Researcher: The target is a bacterial metal-dependent phosphohydrolase: MQIIEDIIGLFAERGDSLYGGELISQRDHALQAAMLAENENATPVLIVATLLHDIGHLVHDLPEDSSNRGVDDKHESLGEAYLESAFGIAVAAPVRLHVAAKRYLCAVEDGYLERLSEASQISLGLQGGPFTMEEINDFESLSHWMDAVRLRRWDDLAKVEGMVTPSVDHFKGYMETVLEMQQI

The starting design is an 89-residue minibinder: MSKALERKVKRILRRYIVPLVNSVYKILLANEGVEEKSEEVFEALKEKLRKELREYINEKEVEEVLEKFEEALEKLYPRAEKLVEGAQQ

Structure prediction before any mutation:
């Protein structure tokens, strides 16, 4: 329960920051993604993973370390470590893998690359571009890779100005249920 | 049983609880043949769990863990019902 109250506090204290030049807050992005997952009847585990997929950004937006380059390109891995200890690997793995899922979708889905923003296409190139055939095969061998692809799609869509979403409290029951699974 | 083995058995049990609850949630959302489909999923996962546990512990200990698996469903089923209600507003 304390972990859930800590998460709610993070969204309340830090969720209003704009992220990546988008006109929505970090909290809005998370809630839009989670709402999309719920509307598509995702499992409770995947809904939690989707709600919390950017939690690493909230952890790293501490005022005293705003210029820290060392916190860097690995925010998904830090998000995974935070989430795995609390919610287990079935939550943490899709979160970690959803960044790689962009490269995967660019390689396997016609038109996906072209629909990425110019900034996302530039960052894709820096990340190594669309997956090669070997990388596709490796990715498809990972546990939770399909959940990561689903999460990625919701992540891509969750930047709509003015969208009405449920509150963070609406998703509390999902977090409680997944947390209870880990306590057995 | 050693503490290391106890931790391993708990990890195995948790790996089966996750798909159990996720499946029950989806069955409840679909709201069709809920009792029958929930029973089928439970029995299928229980048999897989039994087979994996036999690699590490004796039959008496296996049955004790399977009782915990059933208890977990009983505990978490009402939570899954409440989540479905919330999802449908």
């Amino acid at each position: 329960m304390q972990i859930i109250e800590d998460i709610i506090g993070l969204f309340a204290e830090r969720g209003d920051s704009l992220y990546g030049g988008e006109l929505i807050s970090q909290r809005d992005h998370a809630l839009q993604a989670a709402m999309l997952a719920e509307n598509e009847n995702a499992t409770p585990v995947l809904i939690v993973a989707t709600l919390l997929h950017d939690i690493g950004h909230l952890v790293h937006d501490l005022p005293e370390d705003s210029s820290n380059r060392g916190v860097d390109d690995k925010h998904e891995s830090l998000g995974e470590a935070y989430l795995e200890s609390a919610f287990g690997i079935a939550v943490a793995a899709p979160v970690r893998l959803h960044v790689a899922a962009k490269r995967y979708l660019c390689a396997v889905e016609d038109g996906y690359l072209e629909r990425l923003s110019e900034a996302s296409q530039i960052s894709l190139g820096l990340q190594g571009g669309p997956f090669t055939m070997e990388e596709i095969n490796d990715f498809e061998s990972l546990s939770h890779w399909m959940d990561a692809v689903r999460l990625r799609r919701w992540d891509d869509l969750a930047k709509v100005e003015g969208m009405v979403t449920p509150s963070v409290d609406h998703f509390k029951g999902y977090m409680e249920t997944v947390l209870e699974m880990q306590q057995i | 049983m050693s503490k290391a083995l106890e931790r391993k058995v708990k990890r195995i049990l948790r790996r089966y609880i996750v798909p159990l609850v996720n499946s029950v949630y989806k069955i409840l959302l679909a709201n069709e043949g809920v009792e029958e489909k929930s029973e089928e999923v439970f029995e299928a996962l229980k048999e897989k769990l039994r087979k994996e546990l036999r690699e590490y512990i004796n039959e008496k200990e296996v049955e004790e863990v399977l009782e915990k698996f059933e208890e977990a469903l009983e505990k978490l089923y009402p939570r899954a019902e409440k989540l479905v209600e919330g999802a449908q507003q």

Where do they meet?

Modeller: Binder helices 1 and 3 lie across the target's Asn41–Val45 segment and its C-terminal stretch, Gly173–Ile184. Every structure and outcome here is computed, not measured.

Researcher: Is it correct that the binder variant Val9→Ala/Glu61→Asp/Arg79→Met outperforms the start?

Modeller: Correct, it is predicted to, and becomes the running best. Arg79 forms salt bridges with target Glu176 and Glu180; Met79 instead lies against both and Thr177, perhaps suiting their nonpolar carbons. Binder Leu76 also gains target Met181. The other mutations lie off the interface, though none is tested alone.

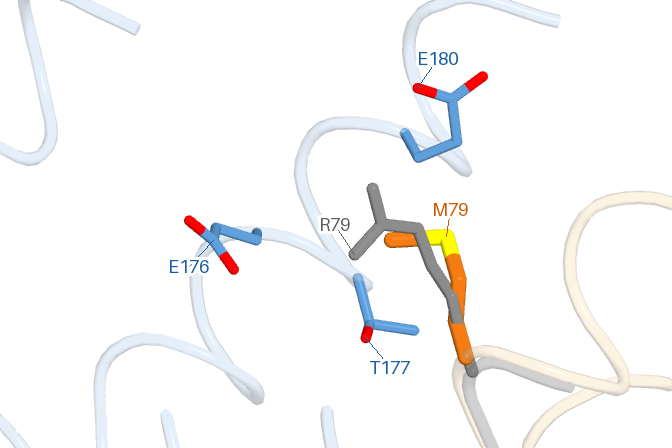
Arg79→Met beside target Glu176, Thr177 and Glu180, with old side chains gray, new ones orange and target residues blue. These views use one predicted model apiece and draw its polar contacts as dashes; some don't hold up in repeat predictions, and the text doesn't count them.

Researcher: After Tyr25→Met/Leu29→Asp/Met79→Thr, does the binder attach better?

Modeller: No, far less well in the prediction, which finds no reliable placement. Methionine cannot reproduce Tyr25's hydrogen bond to target Tyr174, and the other mutations shorten nonpolar side chains at the interface.

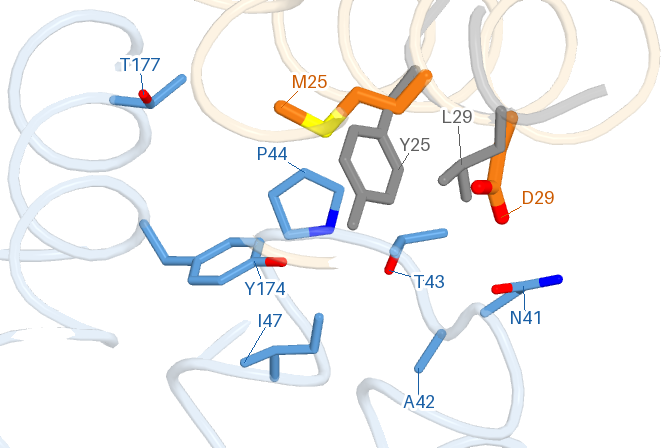
Tyr25→Met/Leu29→Asp overlaid on the earlier pose, near target Asn41, Thr43 and Tyr174.

Researcher: Does Met79→Lys/Gly86→Glu strengthen binding?

Modeller: No, predicted binding weakens. Lys79 pairs with target Glu180 but leaves Glu176 and Thr177, while binder Lys75 loses its own Glu180 bridge. The lysines may compete. Position 86 only grazes target His170 either way.

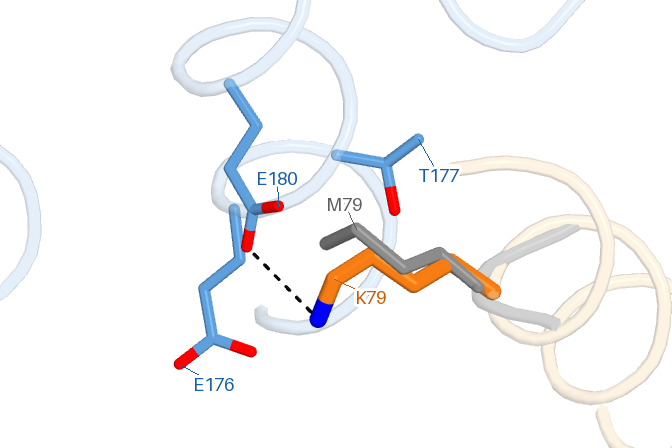
Met79→Lys beside target Glu176, Thr177 and Glu180.

Researcher: Is Lys75→Asn/Met79→Thr/Ala87→Asn predicted to strengthen or weaken binding?

Modeller: To weaken it greatly. Asn75 loses the bridge to target Glu180, and Thr79 reaches only target Thr177. Both seem too short to cover the glutamates. Asn87 still touches target Glu38.

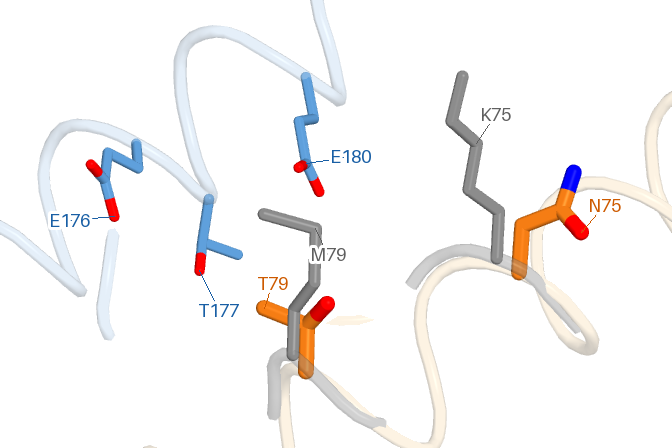
Met79→Thr/Lys75→Asn beside target Glu176, Thr177 and Glu180.

Researcher: Does Val18→Arg/Leu29→Ile/Met79→Ile/Ala87→Ile outperform the running best?

Modeller: No, it is predicted to underperform badly, with no dependable pose. Val18 rests against target Val45 and Met181, a greasy spot that may reject a long, charged arginine.

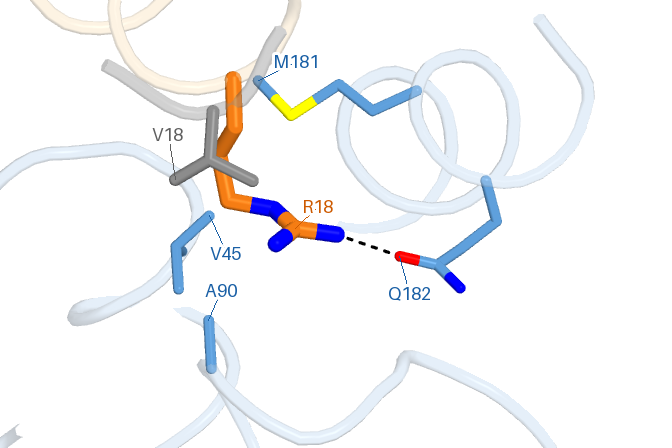
Val18→Arg near target Val45 and Met181.

Researcher: Does the binder attach better after Tyr25→Gln/Leu29→Tyr?

Modeller: No, modelled attachment is far poorer. Gln25 keeps target Pro44 but loses Thr43 and Tyr174, hydrogen bond included. Tyr29 touches target Asn41 as leucine does, so the missing ring at 25 is the likelier cause.

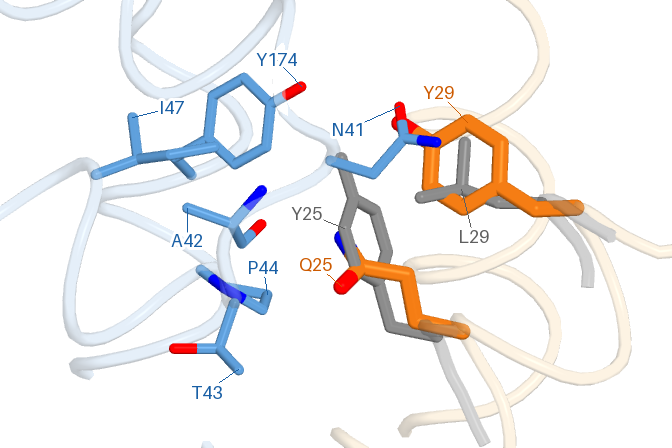
Tyr25→Gln/Leu29→Tyr near target Asn41, Pro44 and Tyr174.

Researcher: Does Tyr25→Ile/Ala72→Ile/Leu76→Asn/Leu83→Ser strengthen binding?

Modeller: No, computed binding falls sharply and the pose is uncertain. Besides the tyrosine, it loses Leu76 against target Glu180, Met181 and Ile184, and Leu83 against target Pro44, Gly173, Tyr174 and Thr177. Small polar replacements probably leave those surfaces uncovered.

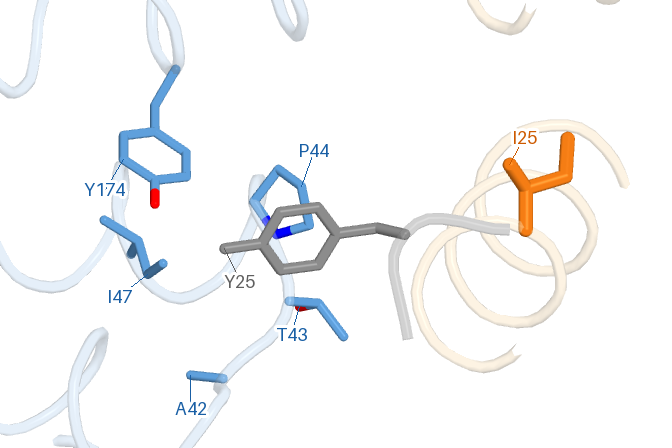
Tyr25→Ile overlaid on the earlier pose, near target Thr43, Pro44 and Tyr174.

Researcher: Is Lys10→Met/Val21→Leu/Tyr25→Lys/Ala87→His predicted to strengthen or weaken binding?

Modeller: To weaken it severely, without a trustworthy pose. Lysine replaces Tyr25's broad ring with a flexible, charged chain, and Leu21 may crowd target Met181, which valine already reaches.

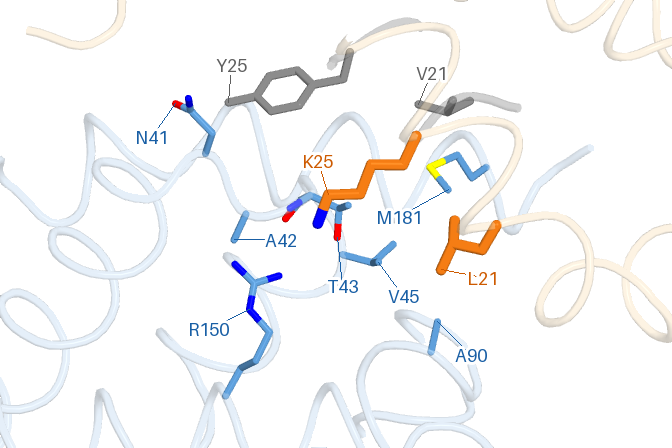
Tyr25→Lys/Val21→Leu overlaid on the earlier pose, near target Thr43 and Met181.

Researcher: Is it correct that Arg14→Tyr/Leu29→Ile outperforms the running best?

Modeller: Incorrect, it is predicted to underperform. Tyr14 trades arginine's hydrogen bond to the target Ile184 backbone for one to Phe87, and touches Gly88, Met181 and Gln182. But binder Val18 loses Met181, and Ile29 only brushes target Asn41. New contacts need not repay lost ones.

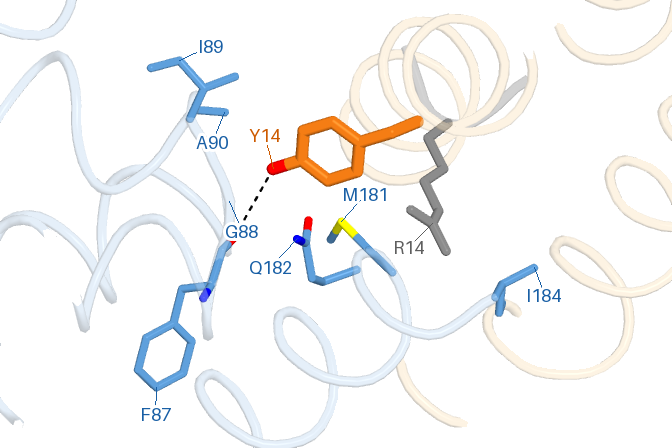
Arg14→Tyr near target Phe87, Met181 and Ile184.

Researcher: After Ala4→Lys/Ser23→Ala/Leu29→Lys/Gly33→Asn, does the binder attach better?

Modeller: No, it is expected to attach less well. Lys29 hydrogen-bonds to target Asn41, and the other mutations make no lasting contact. Binder Val18 again loses target Met181, possibly outweighing an exposed hydrogen bond.

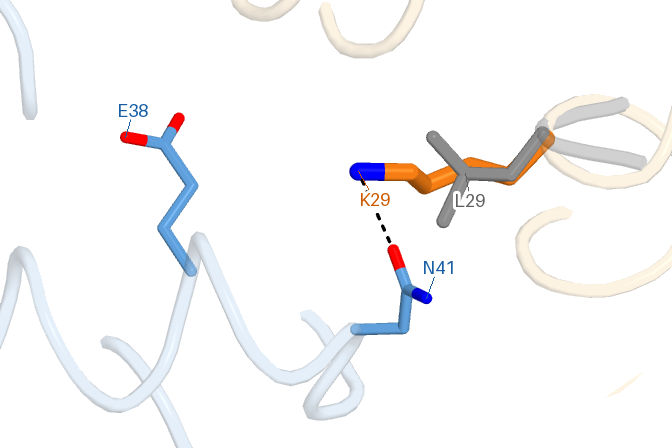
Leu29→Lys beside target Glu38 and Asn41.

Researcher: Does Ile17→Val/Lys26→Leu/Leu76→Glu/Met79→Phe strengthen binding?

Modeller: No, predicted binding gets much weaker, with no settled placement. Glu76 would put negative charge beside target Glu180 and nonpolar Met181, a plausible culprit, as is the rigid ring at 79.

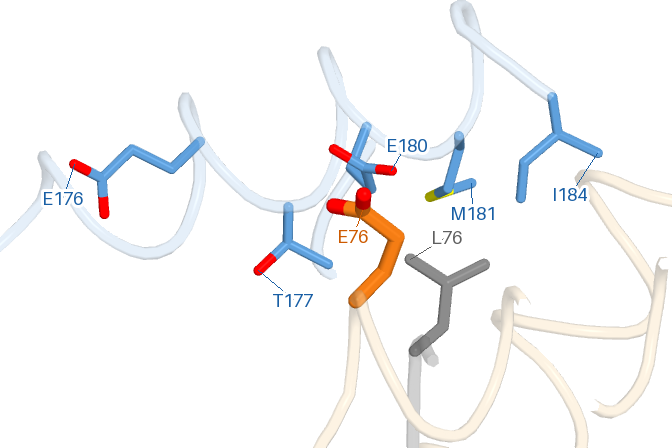
Leu76→Glu overlaid on the earlier pose, near target Glu180, Met181 and Ile184.

Researcher: Is Ile17→Val/Asn22→Ala/Asn58→Ser/Val84→Ala predicted to strengthen or weaken binding?

Modeller: To strengthen it, making this the running best. Val17 keeps target Met181 but releases Ile184, which binder Leu13 picks up. Ala22 still touches target Thr43, while 58 and 84 are off the interface. Smaller side chains may let helix 1 settle better.

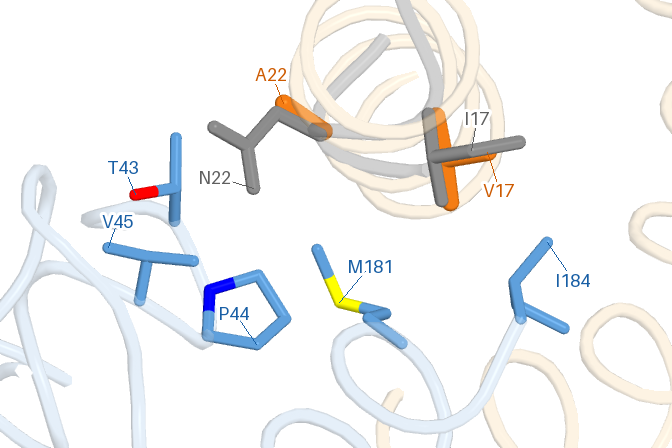
Ile17→Val/Asn22→Ala near target Thr43, Met181 and Ile184.

Researcher: Does Arg14→Met/Val17→Phe/Val18→Arg/Leu83→Met outperform the running best?

Modeller: No, it is predicted to fall far short, and cannot be placed reliably. Met14 cannot make arginine's hydrogen bonds to the backbone of target Gln182 and Ile184, and bulky residues replace two valines against target Met181. Met83's share is unclear.

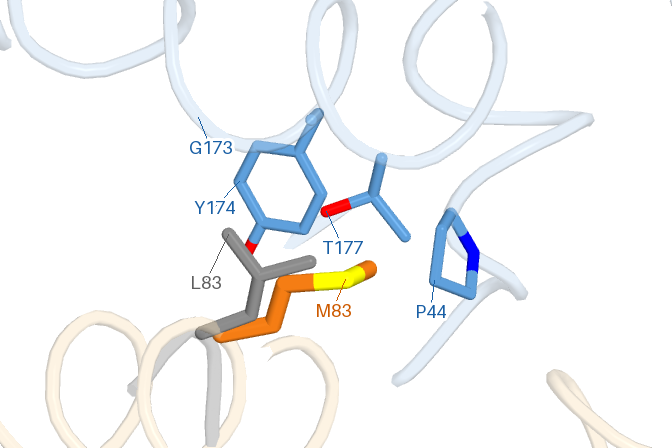
Leu83→Met overlaid on the earlier pose, near target Pro44, Tyr174 and Thr177.

Researcher: Does the binder attach better with Val21→Phe/Ala22→Val/Leu29→Tyr?

Modeller: No, far less well in the model, and its position is doubtful. All three side chains grow, facing target Met181, Thr43 and Asn41 respectively, so crowding is plausible.

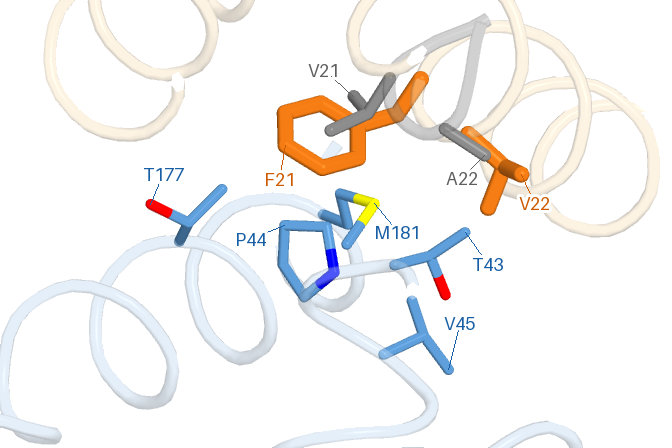
Val21→Phe/Ala22→Val near target Thr43, Pro44 and Met181.

Researcher: Does Leu13→Pro/Tyr25→Phe/Lys75→Glu/Leu83→Trp strengthen binding?

Modeller: No, predicted binding drops steeply, leaving no credible pose. Proline may disrupt helix 1, Phe25 lacks the hydroxyl for target Tyr174, Glu75 would repel target Glu180, and tryptophan may overfill Leu83's niche.

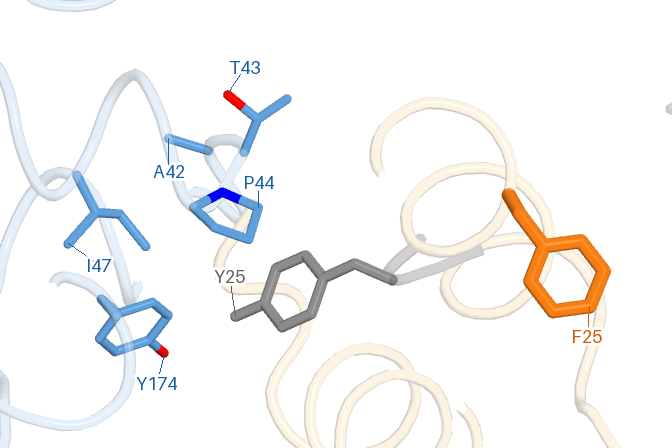
Tyr25→Phe overlaid on the earlier pose, near target Pro44 and Tyr174.

Researcher: Is Leu13→Val/Arg14→Ile/Tyr25→Phe predicted to strengthen or weaken binding?

Modeller: To weaken it greatly, again with an uncertain pose. Val13 has less reach toward target Ile184, and Ile14's side chain cannot hydrogen-bond to the target's tail. Phe25's own cost remains unresolved.

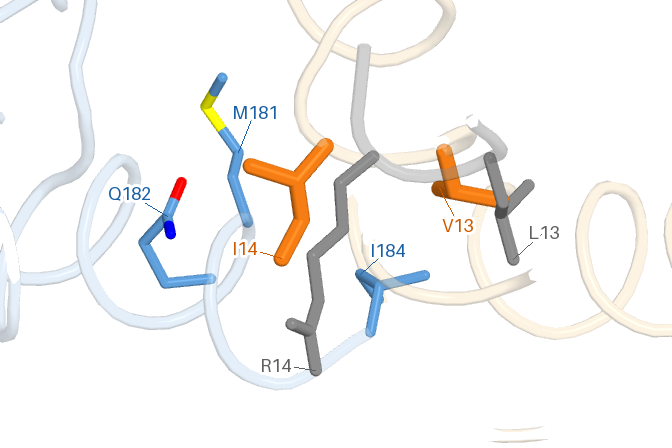
Arg14→Ile/Leu13→Val overlaid on the earlier pose, near target Gln182 and Ile184.

Researcher: Is it correct that Glu39→Gln/Ala80→Leu outperforms the running best?

Modeller: Correct, it is predicted to, and both mutations carry forward. Gln39 is off the interface, and Leu80 only skims target Pro44 and Thr177. Binder Tyr25 stops resting against target Tyr174, and binder Ala87 leaves target Glu38. Leucine may fill a gap, but the contacts do not really explain the gain.

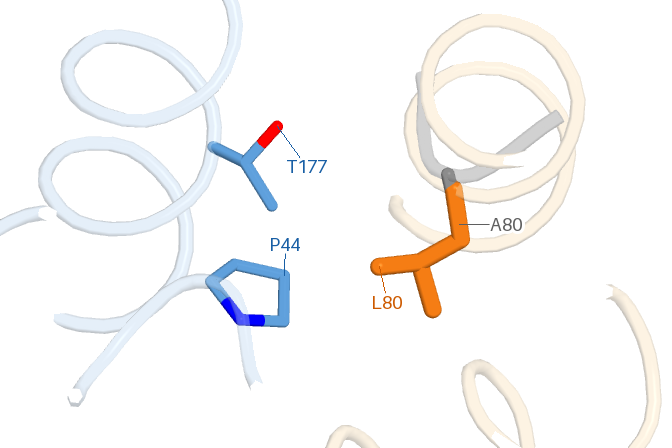
Ala80→Leu near target Pro44 and Thr177.

Researcher: After Lys10→Arg/Lys75→Arg, does the binder attach better?

Modeller: No, predicted attachment is about as before, so neither is kept. Arg10 adds hydrogen bonds to the backbone of target Gln183 and Ile184, where lysine hardly reaches. Arg75 keeps the bridge to target Glu180 but lies less closely against it.

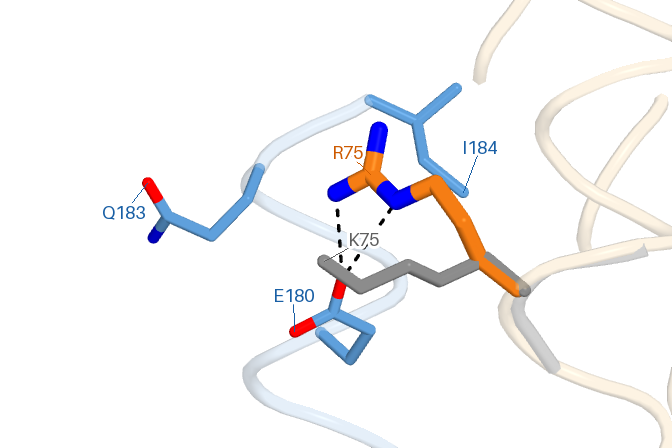
Lys75→Arg near target Glu180, Gln183 and Ile184.

Researcher: Which design is best overall?

Modeller: The one from round 17, which also carries the mutations of rounds 1 and 12. It is predicted to bind far better than the start, with a confidently modelled interface: MSKALERKAKRILRRYVVPLVASVYKILLANEGVEEKSQEVFEALKEKLRKELREYISEKDVEEVLEKFEEALEKLYPMLEKLAEGAQQ

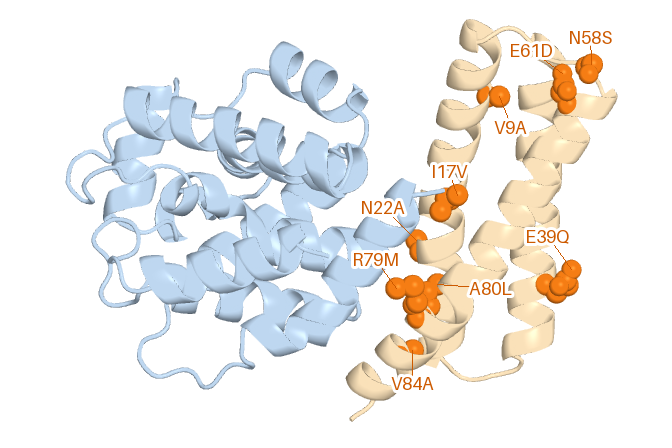
The final complex, with the target pale blue, the binder pale orange and side chains differing from the start as orange spheres.

Researcher: What does this target want from a binder?

Modeller: The predictions favor a closely fitted, mostly nonpolar face. On binder helix 1, that means valines at 17, 18 and 21 around target Met181, Ala22 against Thr43, Leu29 against Asn41, and Tyr25 over Thr43 and Pro44. Every variant replacing that tyrosine fares far worse, although the final model lacks its hydrogen bond to Tyr174. Binder Leu13 and Ala72 touch target Ile184, and binder Arg14 hydrogen-bonds to the tail's backbone.

On helix 3, they favor leucines at 76 and 83, a flexible methionine at 79 along target Thr177 and its neighboring glutamates, a positive charge at 75 for target Glu180, and possibly leucine at 80.

They disfavor bulk or charge around target Met181, acids facing target Glu180, and short polar replacements for binder Leu76, Met79 or Leu83. Since mutations always come in groups, each single-position preference is an inference.